The target is a clathrin/coatomer adaptor adaptin-like N-terminal domain-containing protein, possibly shown here as a single domain.

Target sequence: MQTDNVELKKLVYLYLMNYAKSQPDLAIMAVNTFVKDCEDTNPLIRALAVRTMGCIRVEKITEYLCEPLRKCMKDEDPYVRKTAAVCVAKLHDMNPKLVEEQGISWFG

Starting minibinder: DEVTSTITAPKKNKDYLSPLGAYLVYVLKARLALELPGDYDVDADIEEDGDIVTMTLTIRKRPN

The two are predicted to dock like this:
Amino acid sequence: MQTDNVELKKLVYLYLMNYAKSQPDLAIMAVNTFVKDCEDTNPLIRALAVRTMGCIRVEKITEYLCEPLRKCMKDEDPYVRKTAAVCVAKLHDMNPKLVEEQGISWFG
Amino acid sequence: DEVTSTITAPKKNKDYLSPLGAYLVYVLKARLALELPGDYDVDADIEEDGDIVTMTLTIRKRPN
């Protein structure tokens, strides 16, 4: 049951991101979907949402991801924390000034 | 059980959500028919409430 929900979410995220990768405004709107799932009770769904957000290659996206990533860097689950750290590193490569200005703690 | 995903946007951005919803329903129905046993219902509903619109995508496994 719980594993089936993660698998279905993976498919939804896959096709959502395929559609949104060429439409930056839509990719930004999709962030609220991932932010909601970052609060899911299942750590596998939280990690999936974080990983998907880290794959968004729209420079404007970084300002929308700082708060959810900061929360996931402090997540109770170590896999979620590790996934968030990787995502922060990817965003830092894309927009180093903004990530540093937002004061994101990526060390857990 | 069912899986839901939502996107909330300002009402003026409704035109972005309608084609997205139609796309997701189409590709998910196709992918689920190929990959998993059983029948699935996939729906995308767009609901307006004041100045916001919410698209809700739902996947349900049919009892068959």

All structures and binding outcomes below are computed, and none has been measured.

Y23N+V27T ranks far lower than the starting design, which serves as the template until a mutant improves on it. Both positions lie on the binder's first helix, where Y23 rests against target Y15 and Y19, and V27 against Y15. The mutant has no reliable pose. Trading an aromatic ring and a nonpolar side chain for small polar ones may leave the target tyrosines poorly covered.

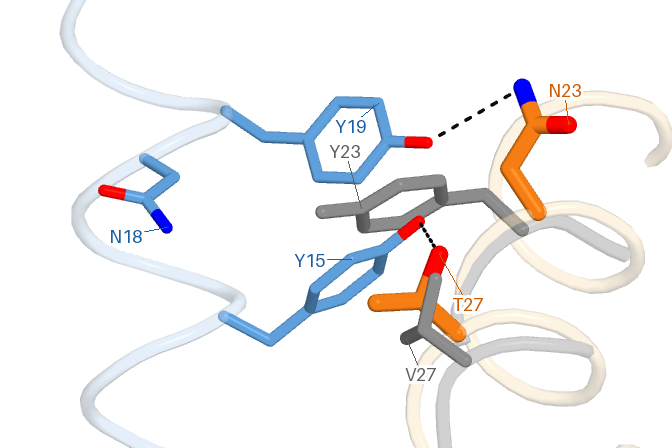
Y23N+V27T beside target Y15, N18 and Y19, with old side chains in gray, new ones in orange and target residues in blue. Only one of the repeated predictions is pictured each time, with dashes for its possible hydrogen bonds; some don't hold up in repeat predictions, and the text doesn't count them.

V27L+I59K is predicted to bind much worse, and its position on the target is uncertain. Leucine keeps binder position 27 nonpolar next to target Y15. On the binder's third strand, lysine replaces an isoleucine that touches target L8. A charge in that greasy contact is the likelier problem, though the two mutations are not separated.

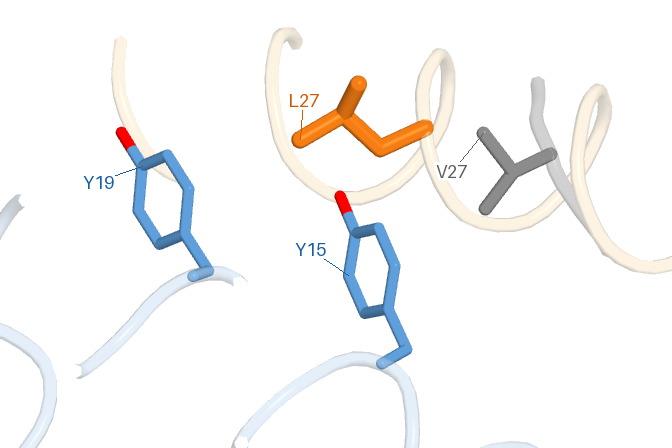
V27L with target Y15 and Y19.

L20I+R31K is a far poorer predicted binder, with no dependable model of the complex. In the template's helix, L20 fits against target L16, Y19 and L26, while R31 lies along target L11 and Y15 and hydrogen-bonds to the latter. Both swaps look mild, but isoleucine branches closer to the backbone and lysine lacks arginine's flat, far-reaching tip. Either could spoil a close fit.

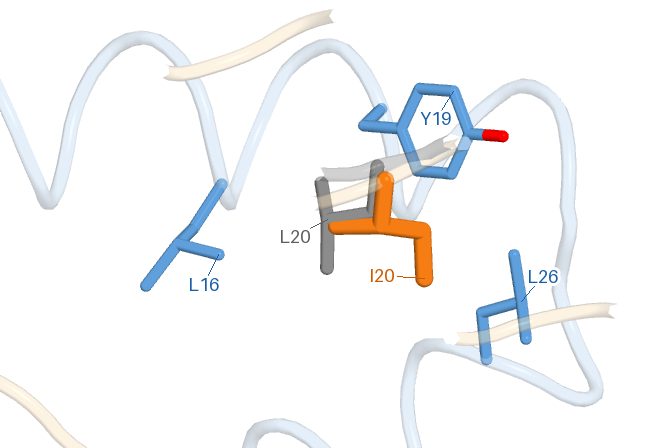
L20I with target L16, Y19 and L26.

V3F+V27Y is predicted to be very harmful. V3, on the binder's first strand, sits against target N5, L8 and K9, and binder V27 meets target Y15. Each valine becomes a large ring, which may crowd the interface, but the mutant docks too uncertainly to locate any clash.

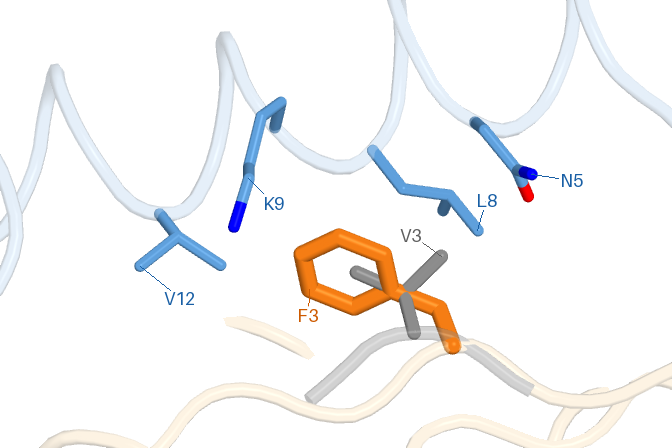
V3F with target N5, L8, K9 and V12.

Y16H+I59M also ranks far below the template and yields no trustworthy pose. The binder's helical Y16 hydrogen-bonds to target D25 and lies against D25 and M29. Histidine is shorter and may not manage both jobs. Methionine keeps binder position 59 nonpolar opposite target L8, though it is more flexible than isoleucine.

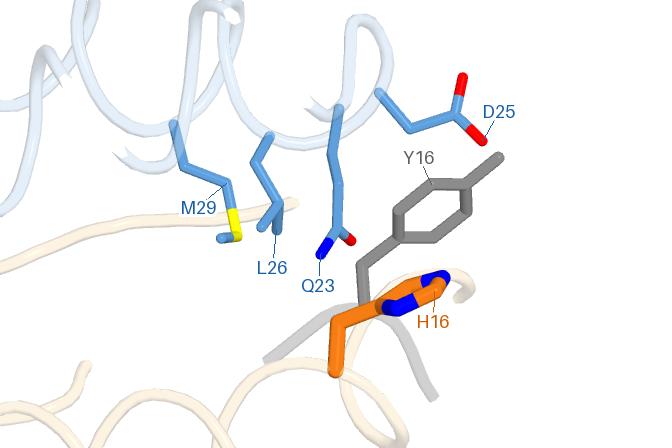
Y16H with target Q23, D25, L26 and M29.

T6L+Y16L is expected to be a weaker binder. On the first strand, binder L6 keeps the backbone hydrogen bond to target T33 and adds contact with target K36. The leucine at binder position 16 touches target L26 and M29 but gives up the tyrosine's hydrogen bond to D25. Nearby, binder N13 loses target M29 and binder L20 loses target L26. The cost plausibly comes from this loosening around position 16.

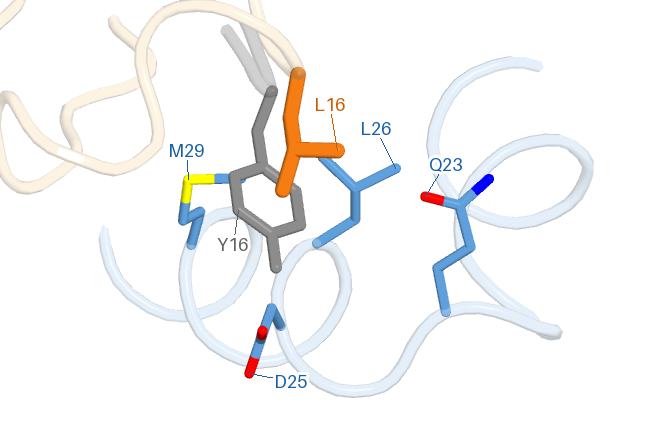
Y16L with target Q23, D25, L26 and M29.

With I7L+L28V, the design is predicted to bind far worse. Binder I7 reaches from the first strand to target L16 and M29, and binder L28 reaches from the helix to target L11, V12 and Y15. No firm pose emerges. Both replacements are still hydrophobic, which suggests that shape or length matters at one or both sites.

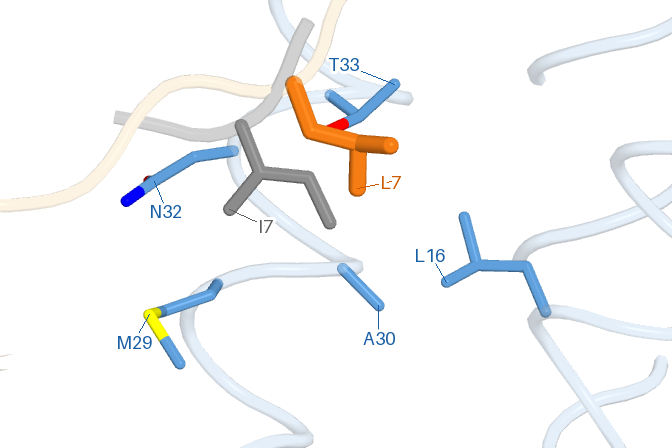
I7L with target L16, M29, A30, N32 and T33.

D1E+L20E ranks much lower, again without a credible complex. Binder D1 has no lasting contact with the target, and glutamate preserves its charge. L20E is the more suspect mutation, since it would push a carboxylate among target L16, Y19 and L26, where leucine offers a matching nonpolar surface.

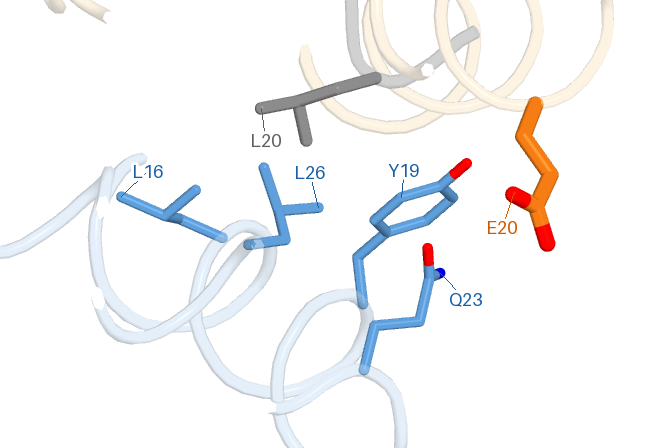
L20E, overlaid on the template's pose, with target L16, Y19, Q23 and L26.

Y23F+V27A is expected to be a much weaker binder, and the model cannot place it with confidence. Binder position 23 keeps the ring that faces target Y15 and Y19 but loses its hydroxyl, while alanine offers Y15 less surface than V27 does. The template's contacts do not explain so large a drop from such small changes.

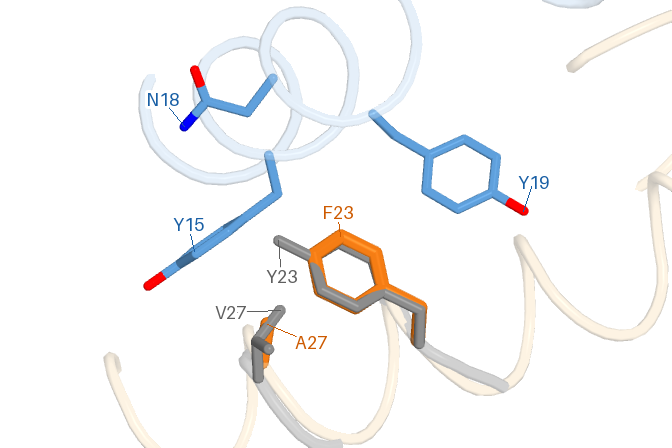
Y23F+V27A with target Y15, N18 and Y19.

I7S+L28I is a far poorer predicted binder and has no settled pose. Serine removes most of the nonpolar bulk that binder I7 presents to target L16 and M29. Isoleucine reshapes binder position 28 against target L11, V12 and Y15. Like the earlier valine, it branches near the backbone, which suits a helix less well, but both come paired with a mutation at position 7.

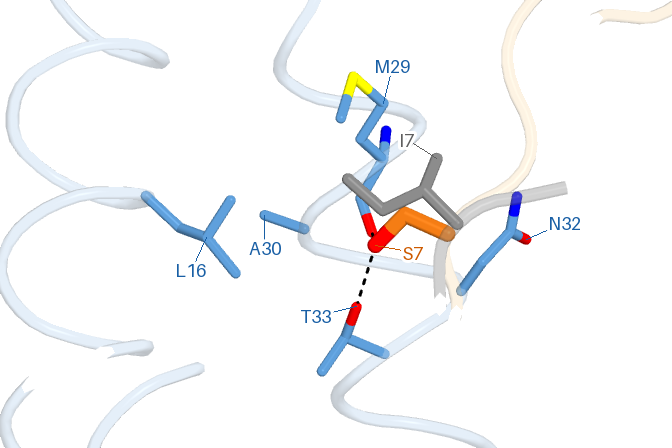
I7S with target L16, M29, A30, N32 and T33.

L36I+L57F is predicted to bind far worse, with the docking left unresolved. L36, in a binder loop, only grazes target E7 and L8, so there is little contact to lose. L57, on the third strand, meets target V12. A phenylalanine there may be too bulky for the interface or for the binder's own core.

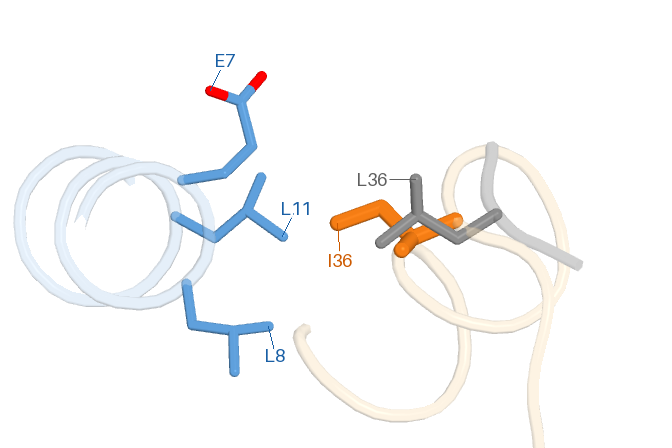
L36I with target E7, L8 and L11.

V27M+L36Y ranks higher and becomes the template. Binder M27 touches target Y15, as the valine does. The visible change is in the loop: where leucine only skims the target, Y36 lies against target T3, E7 and L11 and hydrogen-bonds to E7. A long ring with a polar tip suits this partly polar edge and probably contributes, although methionine may share the credit.

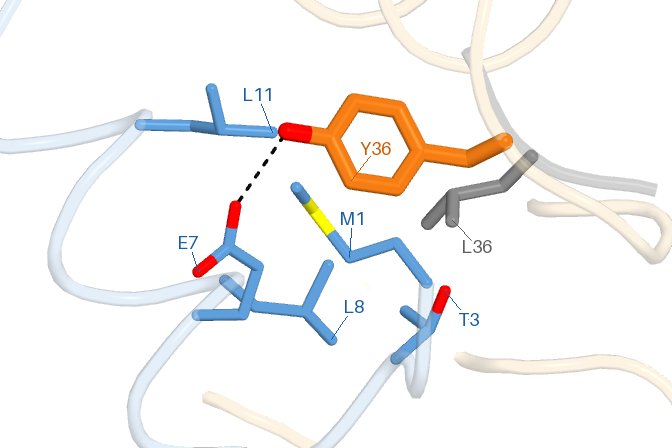
L36Y with target M1, T3, E7, L8 and L11.

T8Q+Y36L is predicted to be harmful relative to the new template. Binder Q8 retains the first strand's hydrogen bond to target N32, which uses the backbone and so does not need threonine. Back at position 36, leucine hardly reaches target L8, and the tyrosine's contacts with target T3, E7 and L11 are gone. This supports a role for Y36, without ruling out a cost from glutamine.

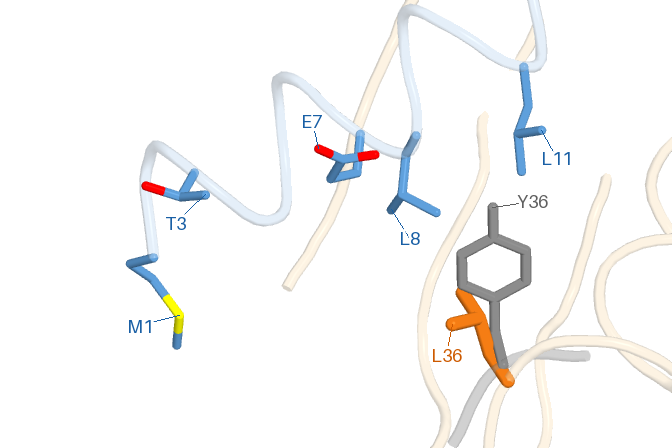
Y36L with target M1, T3, E7, L8 and L11.

Y23F+Y36D ranks far lower, and no convincing pose remains. Aspartate removes the ring at binder position 36 and would set a negative charge near target E7, inviting repulsion. Binder F23 could in principle still cover target Y15 and Y19. However, both mutants carrying it fall sharply, so the missing hydroxyl may matter too.

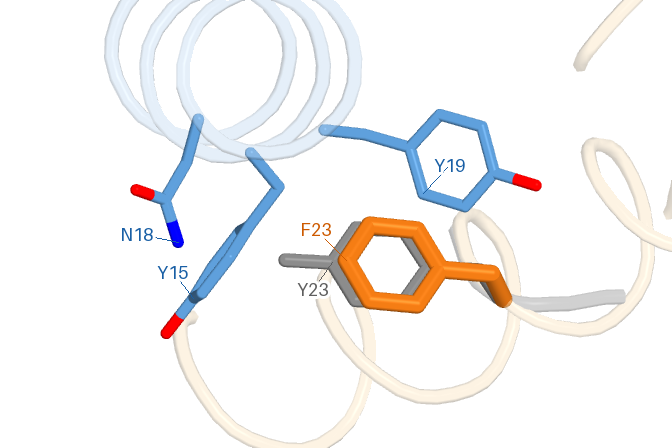
Y23F, overlaid on the template's pose, with target Y15, N18 and Y19.

S5N+L32V is a better predicted binder and is carried forward as the template. On the first strand, binder S5 hydrogen-bonds only to target K9. Asparagine keeps that bond, adds bonds to target T33 and D37, and nestles against K9 and V12. Its amide can both donate and accept, which suits this polar pocket. On the helix, binder V32 only brushes target L8 and L11, whereas leucine rests on L11.

Other contacts shift as well. Binder I7 trades target L16 for A30, and binder Y40 gains a hydrogen bond to target D4. Binder Y36 moves onto target L8, losing T3 and its bond to E7, so that bond appears dispensable. The new asparagine network is the likeliest source of the gain.

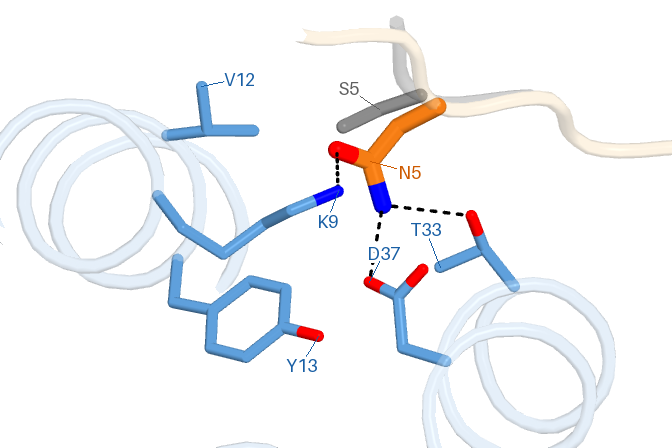
S5N with target K9, V12, Y13, T33 and D37.

N13A+L20F is expected to bind much more weakly. Binder A13, in a loop, still touches target M29, and binder F20 meets the same target L16, Y19 and L26 as leucine. The losses lie elsewhere: binder Y16 leaves target L26, binder L24 leaves target L16, and binder Y40 loses its bond to target D4. The larger ring may prop the helix away from the target, though the effect of alanine is not isolated.

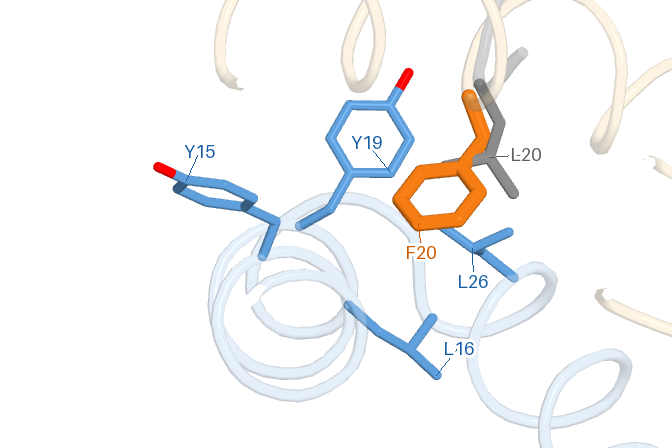
L20F with target Y15, L16, Y19 and L26.

M27E+V32L ranks about level with the template, which stays in place. Binder E27 still lies against target Y15, and the restored L32 regains target L11. Binder Y23 adds a hydrogen bond to the backbone of target Y15, and binder Y36 recovers target T3 and its bond to E7. In exchange, Y36 and binder Y40 leave target L8, and Y40 loses its bond to target D4. These shifts seem to cancel. Since binder N5 is retained, the result also fits the idea that it matters more than V32.

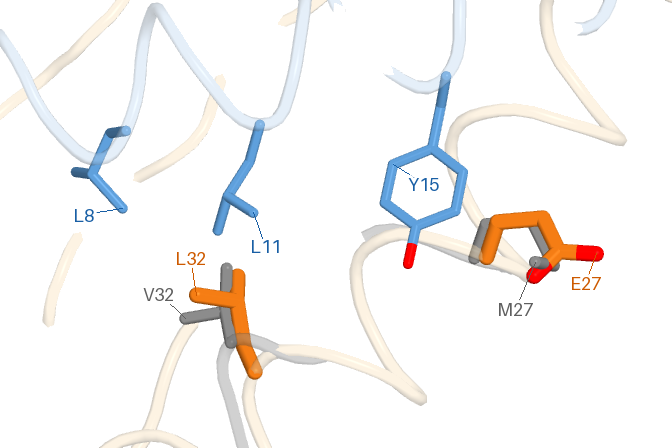
M27E+V32L with target L8, L11 and Y15.

The best design overall carries S5N+V27M+L32V+L36Y. It ranks far higher than the start, and its interface is modelled with confidence.

Final sequence: DEVTNTITAPKKNKDYLSPLGAYLVYMLKARVALEYPGDYDVDADIEEDGDIVTMTLTIRKRPN

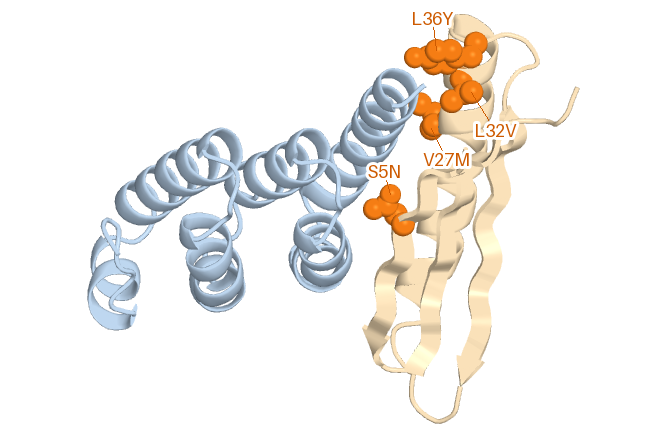
The final complex, with the target in pale blue, the binder in pale orange and the side chains that differ from the start as orange spheres.

The predictions favor a binder that covers the target's hydrophobic helical face and lays a strand along its polar border. On that strand, binder positions 4, 6 and 8 make backbone hydrogen bonds to target K9, T33 and N32. Position 5 does best with an asparagine linking target K9, T33 and D37. Compact nonpolar residues flank it, with V3 against target L8 and I7 against target M29 and A30.

On the binder's helix, the favored set is Y16 for target D25 and M29, L20 for target L16, Y19 and L26, and Y23, L24, L28 and R31 around target Y15. Binder L57 and I59 cover target V12 and L8, and tyrosine is preferred at loop position 36, near target E7 and L8. Position 27 accepts methionine or glutamate, and position 32 valine or leucine, in the combinations tried.

The predictions argue against charge in the nonpolar contacts at binder positions 20 and 59, an acid at 36, large rings at 3, 20 and 57, and loss of the tyrosines at 16 and 23. Even mild swaps at 7, 20, 28 and 31 accompany steep drops. Every mutant carries two mutations, so each of these cautions rests on pairs and is an inference for any single position.